# Mutating a helical minibinder against ribosomal protein bS16

The target was small ribosomal subunit protein bS16 from Bacteroidota. All structures and binding outcomes here were predicted by computation, and none was measured.

Target sequence: MATKIRLQRFGRKNYAFYQIVIADSRAPRDGKFIERIGSYNPNTNPATIDLKFDRALYWLQVGAQPTDTTRMILSREGVCLKKHLLEGVKKGAFDEAVANAKFEAWKQEKYTSLQKVKENEREQKKVTAKALLEAEKEVNKAKAEALAKKKADLVAEAAAKAKEEADAAAGEAAPAEEAALPAEEAPKAEETSAE

Starting design, 92 residues: SLRERIKRLSRELADLARELLEEVKKSDLPDFEDNLEETLDIIEHMLDFVLEEEDEDEFIYAFEMLFMHFRIFMSVYRRYRPEYARRRRRHQ

Co-folded model of the target and the binder:
């Protein structure tokens, strides 16, 4: 039973609004779901998250797998922290009262930090400039990573084709010999620079 | 200008994400595809705001949201291994 926590697009085509839903992993992305546990509206500044906290916590505890975007949402709302703290209670690291106090301290610190940023325009400009520089670096890094993956895939494809052709030439009905394939034949075929 | 630099960069981020998603689709890995498609939908939506928004604060917000989701997109993409997907397909 593979259960996902994911976003489902809702609203008008010019105004993306997302429901946070629990769905079977085999269900179409925008199809049937088990439960709606909230909404995510990135159009507002700041983004609006409306989350049924206890329902999100429950599903996360029973092993539902969030997409990376919904994991970000759950983290910002403190669901992941609460789950972590409750696991600490279960292990005997501290009692529930201490866990609740830690959670409330986190909430207060988050609120205070957001208010400081709103009140300091110079700090806001620093954050924006930093994000711009990081985005420029990330473009170059992502292009290099994509190129490296394309090269690795081409090497693996060539190795697989060469092996298939070699096996066909050596003995055309030899299914047992295929079990003798090295687990990482692709790495040997990465010697594409040879030709 | 800074605004034009941000618009150009935002287009490049979205174009790159689209390109990378098309690469992943070749491997027929539905969990990766769904995760990336979800994030790309948000990126493309935020690009529309970056390109159209005249208010500076809203413009900067739209860019920051776009880039944040691009980082999420790349987090997923970095876990994708096309050569391992081929190998698993051969053993099925």
């Amino acid at each position: 039973m593979a259960t996902k926590i994911r976003l489902q697009r809702f609203g008008r085509k010019n105004y993306a609004f997302y429901q946070i839903v629990i769905a079977d992993s085999r269900a179409p992305r925008d199809g049937k779901f088990i439960e709606r546990i909230g909404s995510y509206n990135p159009n507002t500044n700041p983004a609006t998250i409306d989350l049924k906290f206890d329902r999100a916590l429950y599903w996360l505890q029973v092993g539902a797998q969030p997409t990376d975007t919904t994991r970000m949402i759950l983290s910002r709302e403190g669901v992941c922290l609460k789950k972590h703290l409750l696991e600490g209670v279960k292990k005997g690291a501290f009692d529930e009262a201490v866990a609740n106090a830690k959670f409330e301290a986190w909430k207060q610190e988050k609120y205070t930090s957001l208010q400081k940023v709103k009140e300091n325009e110079r700090e806001q400009k620093k954050v924006t400039a930093k994000a711009l520089l990081e985005a420029e670096k990330e473009v170059n890094k992502a292009k290099a990573e994509a190129l490296a993956k394309k090269k690795a895939d081409l090497v693996a494809e060539a190795a697989a084709k060469a092996k298939e052709e070699a096996d066909a030439a050596a003995g055309e009905a030899a299914p047992a010999e295929e079990a003798a394939l090295p687990a990482e034949e692709a790495p040997k075929a990465e010697e594409t620079s040879a030709e | 200008s800074l605004r034009e630099r941000i618009k150009r960069l935002s287009r490049e981020l979205a174009d790159l994400a689209r390109e990378l998603l098309e690469e992943v689709k070749k491997s027929d890995l539905p969990d990766f595809e769904d995760n990336l498609e979800e994030t790309l939908d948000i990126i493309e939506h935020m690009l529309d705001f970056v390109l159209e928004e005249e208010d500076e604060d809203e413009f900067i917000y739209a860019f920051e949201m776009l880039f944040m989701h691009f980082r999420i997109f790349m987090s997923v993409y970095r876990r994708y291994r096309p050569e391992y997907a081929r190998r698993r397909r051969r053993h099925q």

The binder's three helices met two target surfaces. Helix 2 crossed the strands and loops of the target's core, making many polar contacts. Helix 1 lay along a long target helix, against Leu132, Ala135 and Val139 of that helix, and helix 3 touched both surfaces.

Each variant was made from the best design so far, called the parent, and compared with it. Below, residues belong to the binder unless labelled as the target's.

## 1. p.Tyr80Trp

Computed binding went up with p.Tyr80Trp, which was kept. In helix 3, Tyr80 had hydrogen-bonded through its backbone to target Lys149. Tryptophan instead lay against that lysine, which also gained a salt bridge to Glu23 and lost contact with Tyr77. The broader ring plausibly offered a better surface for the lysine's hydrocarbon chain.

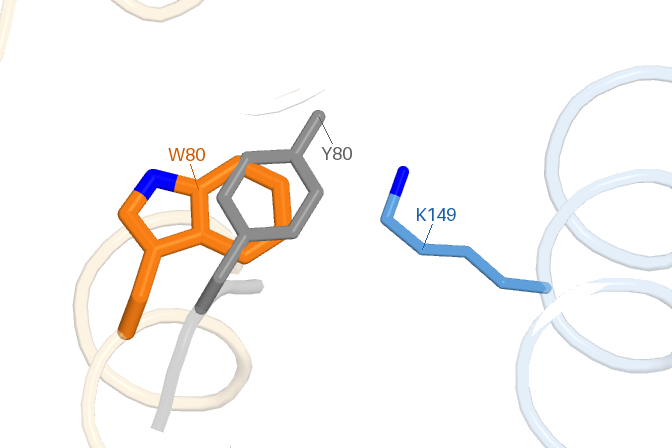
p.Tyr80Trp beside target Lys149, with the old side chain gray, the new one orange and the target blue. Throughout, dashed lines are the polar contacts of just the one model drawn; only those that persist from model to model count as bonds in the text.

## 2. p.Asp34Gln + p.Met46His + p.Tyr61Phe

This variant underperformed badly in silico and was discarded. In helix 2, Gln34 gained a hydrogen bond to target Arg6, and His46 one to the backbone of target Pro42. In helix 3, Phe61 still rested on the target loop but lost tyrosine's bonds to the backbone of target Pro42, Thr44 and Ala47. The missing hydroxyl was a likely cause, though it was not tested alone.

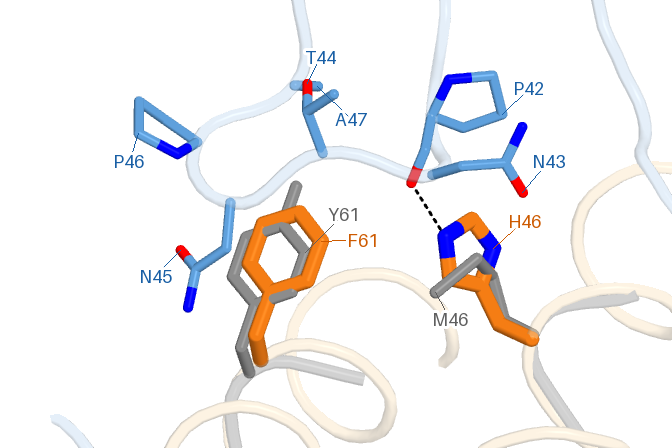
p.Tyr61Phe and p.Met46His at the target loop from Pro42 to Ala47.

## 3. p.Ile42Val + p.Tyr61Asn + p.Trp80Tyr

Computed binding went down sharply, so the parent stood. Val42 in helix 2 preserved the contact with target Tyr18. Asn61 bonded to the backbone of target Asn43 and Asn45 but no longer reached target Pro46, suggesting that polarity could not replace a ring. The reversion at position 80 also undid the earlier packing against target Lys149.

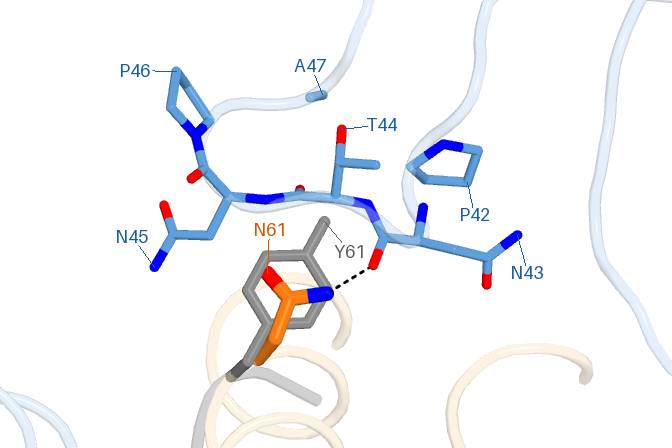
p.Tyr61Asn beside target residues Pro42 to Ala47.

## 4. p.Asn35Glu

On its own, p.Asn35Glu underperformed in silico and was dropped. Asn35 in helix 2 had bonded to both the backbone and side chain of target Asp68. Glutamate kept only the backbone bond and brought two negative charges together, a probable penalty. The salt bridge from Asp31 to target Lys4 also disappeared.

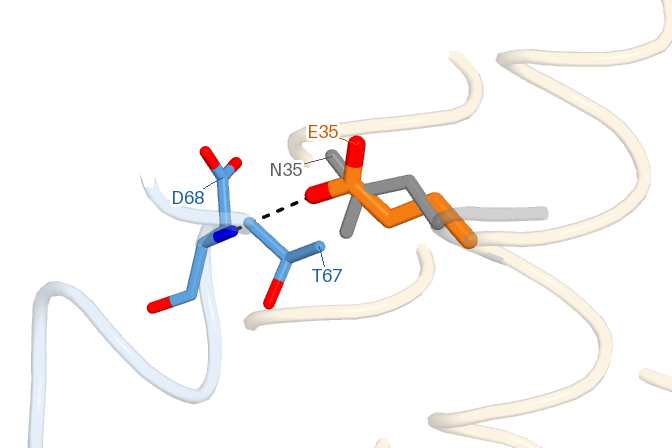
p.Asn35Glu next to target Thr67 and Asp68.

## 5. p.Asp34Pro + p.Ile42Val + p.Glu64Arg

These mutations sent computed binding down and were not kept. In helix 3, Arg64 exchanged glutamate's hydrogen bond to target Thr128 for one to target Gln124, while Val42 stayed against target Tyr18. Asp34 had little contact to lose, but proline lacks a backbone NH and may have strained helix 2.

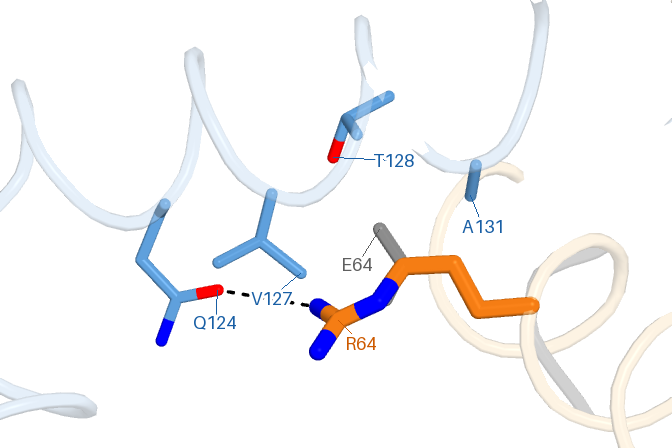
p.Glu64Arg among target Gln124, Val127, Thr128 and Ala131.

## 6. p.His45Asn + p.Glu58Gln + p.Glu64Leu

The combination outperformed the parent in silico and replaced it. Where the parent's His45 had only rested against target Ala16, Asn45 added hydrogen bonds from helix 2 to that residue's backbone and to target Asn43. In helix 3, Gln58 drew away from target Asn45, and Leu64 gave up the bond to target Thr128. A compact amide may have suited the polar groups around position 45, but no mutation could be credited alone.

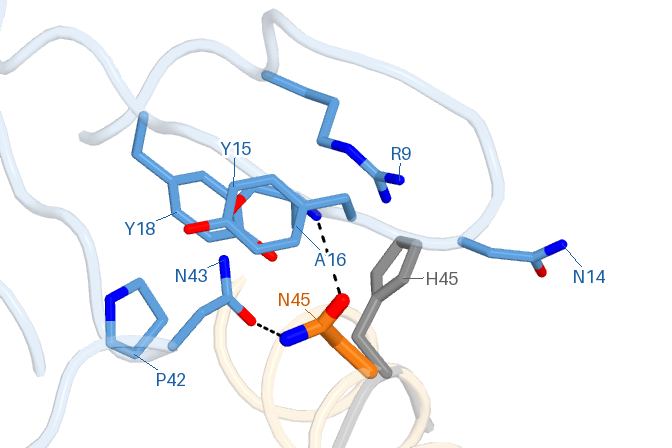
p.His45Asn with target Tyr15, Ala16, Asn43 and their neighbours.

## 7. p.Asn35Glu + p.Thr39Ala + p.Ile60Glu

Computed binding held level, and the parent was retained. Glu35 again sat near the like charge of target Asp68, and Ala39 lost threonine's hydrogen bond to target Thr69. In helix 3, Glu60 kept isoleucine's packing against target Thr128, adding a hydrogen bond there and a salt bridge to target Lys125. Those gains may have offset the cost of Glu35.

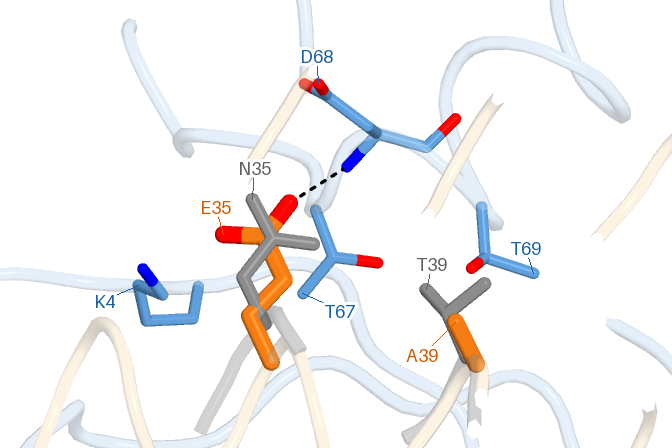
p.Asn35Glu and p.Thr39Ala near target Lys4, Thr67, Asp68 and Thr69.

## 8. p.Arg5Leu + p.Met46His + p.Phe63Leu

In silico, this variant underperformed and was set aside. Leu5 in helix 1 lost arginine's packing against target Leu132 and its salt bridge to target Glu136. Phe63 in helix 3 had covered target Ala131, Leu132 and Ala135, whereas leucine reached only the middle one. His46, like methionine, touched target Pro42. Either thinner contact along the long helix or a polar ring against the proline could have contributed.

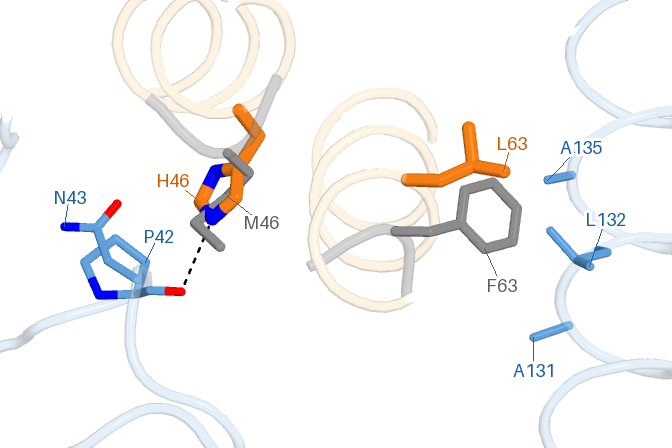
p.Phe63Leu and p.Met46His with target Pro42, Asn43, Ala131, Leu132 and Ala135.

## 9. p.Gln58Glu

The reversion p.Gln58Glu left computed binding about unchanged, so Gln58 stayed. Glutamate packed against and hydrogen-bonded to target Asn45, which glutamine had only grazed. This suggested that the gain in variant 6 had come from position 45, position 64 or both.

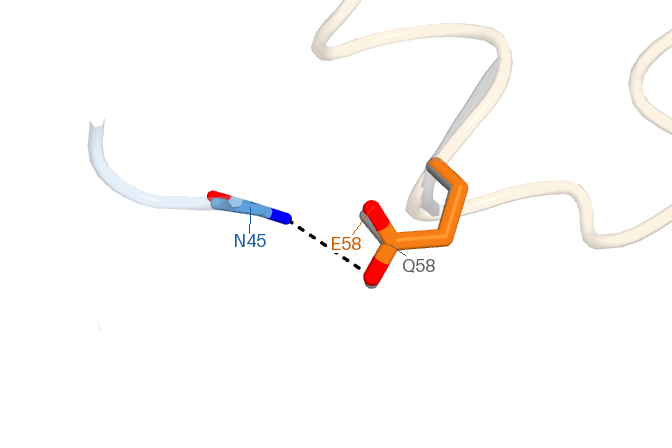
p.Gln58Glu beside target Asn45.

## 10. p.Asp31Glu + p.Glu38Asp + p.Phe63Val

Computed binding went down steeply, and none of these was kept. Glu31 lost aspartate's salt bridge to target Lys4, and Val63 gave up most of phenylalanine's contact with the long helix. In helix 2, Asp38 still bonded to target Thr67 and the target Leu7 backbone, and gained a salt bridge to target Arg29. It lost glutamate's packing against the first two, however, so side-chain length may have mattered.

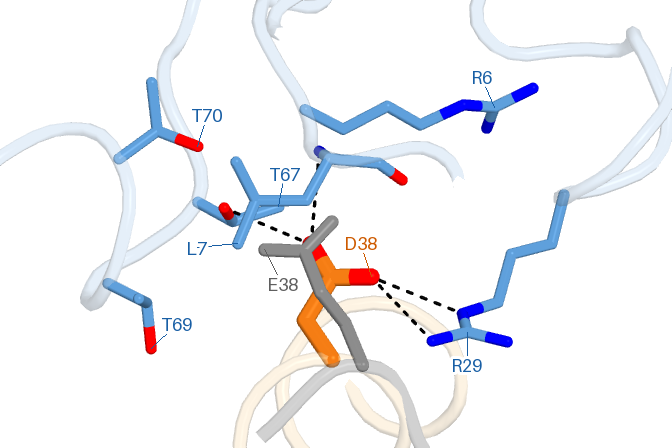
p.Glu38Asp at the target site formed by Leu7, Arg29, Thr67 and nearby residues.

## 11. p.Phe49Arg + p.Tyr61His + p.Tyr84Asp

With these mutations computed binding went up, giving a new parent. His61 kept tyrosine's packing along target Thr44, Asn45 and Pro46, and bonded to the backbone of target Pro42 and Thr44 rather than target Thr44 and Ala47. Unlike phenylalanine or asparagine, it combined a ring with a hydrogen-bond donor, which may explain its fit.

Arg49 in helix 2 stayed against target Tyr15 but left target Asn43. In helix 3, Asp84 formed a salt bridge with target Lys149, which tyrosine had scarcely reached, although it also lay near target Asp153 and Glu23 lost its own bridge to the lysine. The individual contributions were not separated.

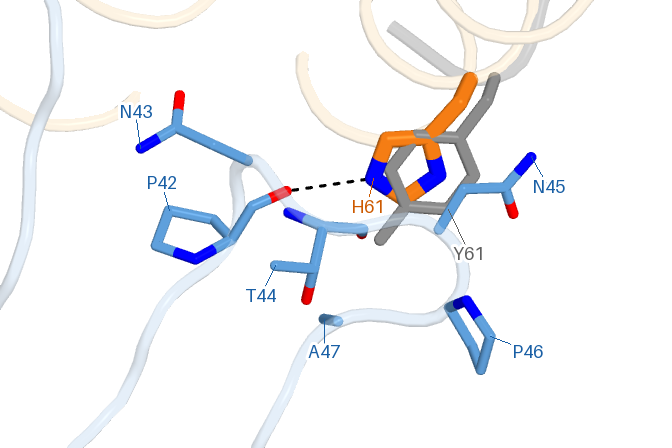
p.Tyr61His against the target loop from Pro42 to Ala47.

## 12. p.Glu38Val + p.Asn45Glu + p.Phe63Ile

This set underperformed by a wide margin in silico and was dropped. Val38 touched target Leu7 and Arg29 but could not make glutamate's hydrogen bonds to target Leu7 and Thr67, a plausible source of the loss. Glu45 remained against target Ala16 and bonded to its backbone, while Ile63 lost steady contact with the target.

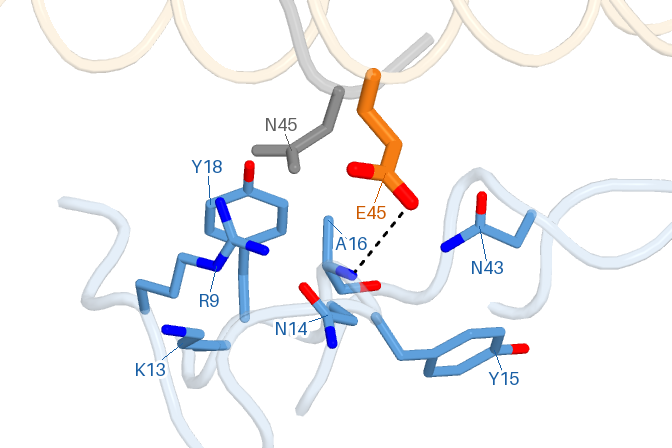
p.Asn45Glu near target Arg9, Tyr15, Ala16 and Asn43.

## 13. p.Ile42Val + p.Asn45His + p.Ile60Glu

The variant roughly matched the parent in silico and did not replace it. Val42 held target Tyr18 but lost target Thr69, and His45 rested on target Ala16 as asparagine had. Glu60 again bridged to target Lys125. The changes may have been individually minor or may have cancelled out.

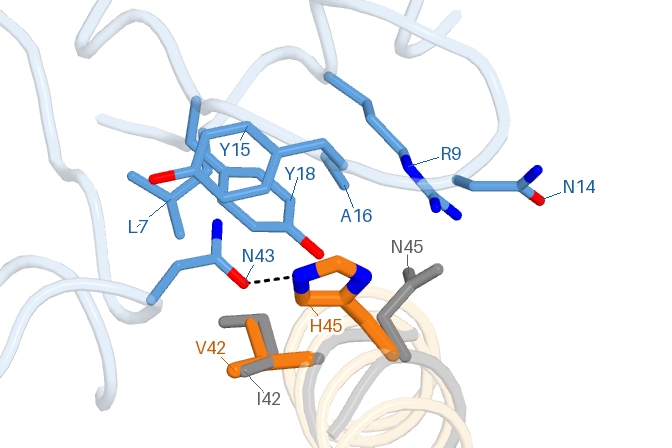
p.Asn45His and p.Ile42Val with target Leu7, Ala16, Tyr18 and Asn43.

## 14. p.Arg78Ser

Computed binding stayed much the same with p.Arg78Ser, which was not adopted. In helix 3, salt bridges to target Glu138 and Glu145 gave way to hydrogen bonds with target Glu145 and, through the binder backbone, target Lys149. These bonds and relief from the like charge of target Lys141 may have compensated for the lost bridges.

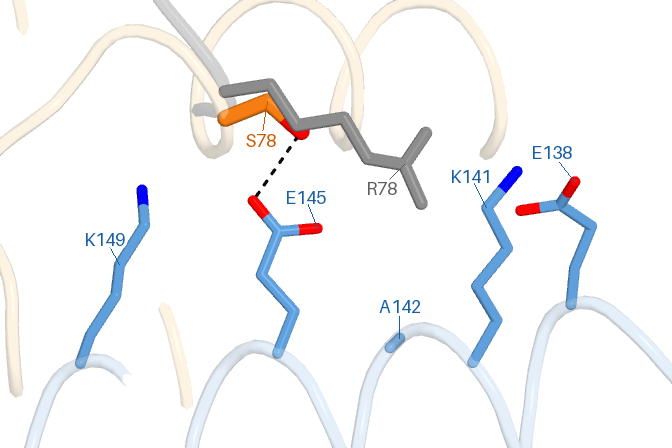
p.Arg78Ser facing target Glu138, Lys141, Glu145 and Lys149.

## 15. p.Glu38Tyr + p.Asn45Tyr + p.Gln92Ile

Computed binding went down, leaving the parent in place. Both tyrosines spread over more of the target, with Tyr45 reaching target Tyr15 and Asn43, while Ile92 at the chain's end stayed against target Ala160. Tyr38 bonded to target Arg6 but lost glutamate's bonds to target Leu7 and Thr67. Extra packing apparently did not make up for them.

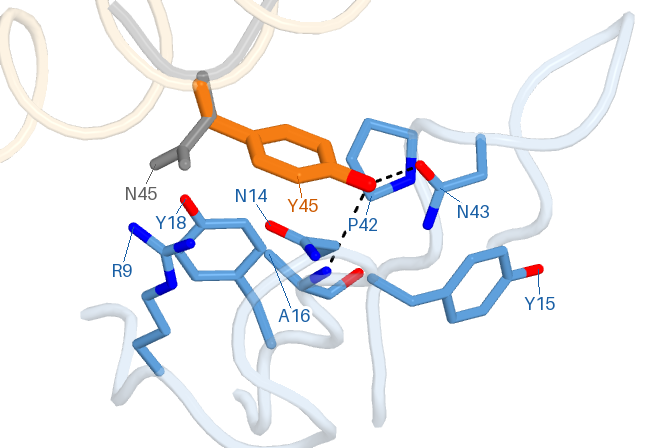
p.Asn45Tyr among target Tyr15, Ala16, Tyr18 and Asn43.

## 16. p.Gln58Asp + p.Phe63Ala + p.Gln92Met

This variant performed on a par with the parent in silico and was not carried forward. Asp58 gained a hydrogen bond to target Asn45, and residue 92 shifted from target Ala160 to target Ala156. Ala63 lost the ring's contacts with target Ala131 and Leu132, which cautioned against blaming position 63 alone for variants 8, 10 and 12.

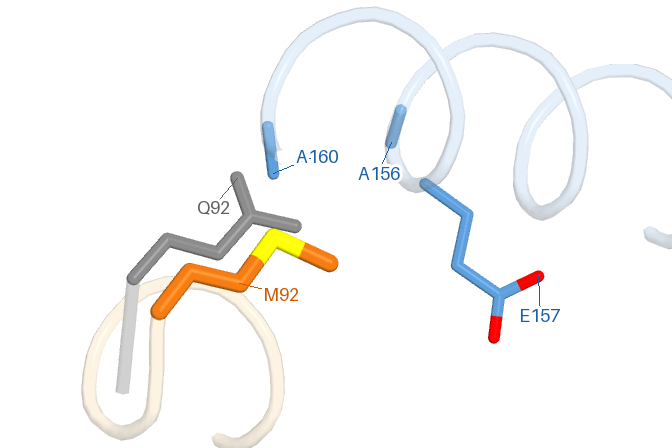
p.Gln92Met near target Ala156, Glu157 and Ala160.

## 17. p.Ser75Lys

No clear change in computed binding followed p.Ser75Lys, and serine stayed. Both side chains only brushed target Asp68 from helix 3, so the added positive charge found no steady partner.

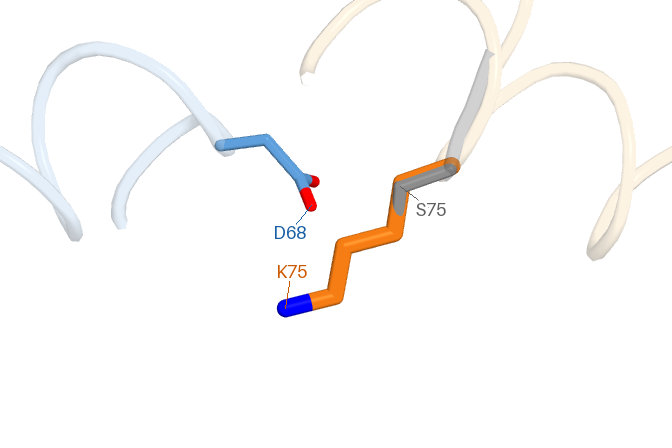
p.Ser75Lys beside target Asp68.

## 18. p.Asp34Glu

With p.Asp34Glu, computed binding was essentially flat, and the parent was kept. Aspartate had no lasting target contact, whereas the longer glutamate formed salt bridges with target Lys4 and Arg6. The contacts did not explain why this brought no benefit.

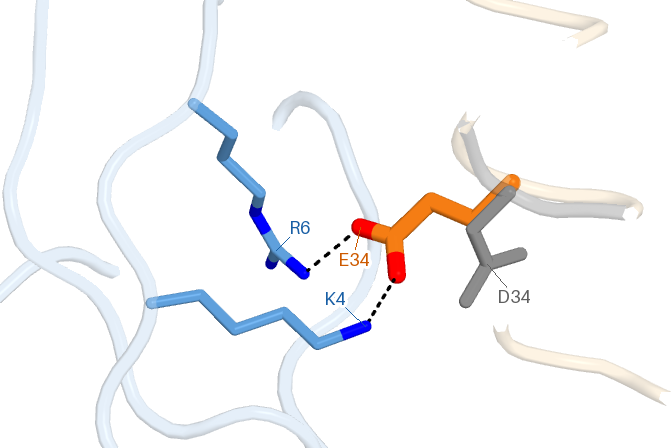
p.Asp34Glu with target Lys4 and Arg6.

## The resulting design and what the target favors

Variant 11 was the best overall and far outperformed the starting design in silico, with a confidently predicted interface. It carried p.His45Asn + p.Phe49Arg + p.Glu58Gln + p.Tyr61His + p.Glu64Leu + p.Tyr80Trp + p.Tyr84Asp.

Final sequence: SLRERIKRLSRELADLARELLEEVKKSDLPDFEDNLEETLDIIENMLDRVLEEEDEDQFIHAFLMLFMHFRIFMSVYRRWRPEDARRRRRHQ

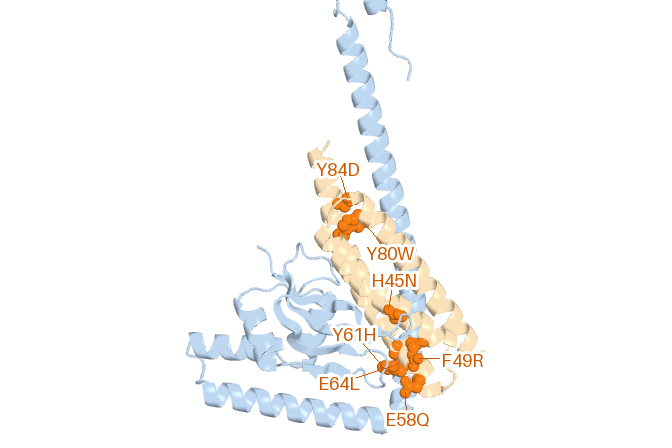
The final complex, with the target pale blue, the binder pale orange and side chains that differ from the start as orange spheres.

The clearest evidence, from single mutations, was that the predictions favored tryptophan at position 80 against target Lys149 and a neutral amide at 35 beside target Asp68. Combined mutations pointed less firmly to a hydrogen-bonding ring at 61 for the target loop from Pro42 to Ala47, and to glutamate at 38, which both packed against and bonded to target Leu7 and Thr67. Asn45, Arg49, Leu64 and Asp84 belonged to favored combinations. Leu9, Leu13, Phe67 and Met74 supplied nonpolar contact along the long target helix but were never varied.

The predictions argued against an acid at 35 without compensation elsewhere. They also disfavored combinations that replaced Glu38, removed the ring or the donor at 61, or placed histidine at 46 or proline at 34. Extra salt bridges from 34 or 60 brought no clear gain in computed binding, so the modelled target appeared to reward close packing and well-placed hydrogen bonds more reliably than added charge pairs.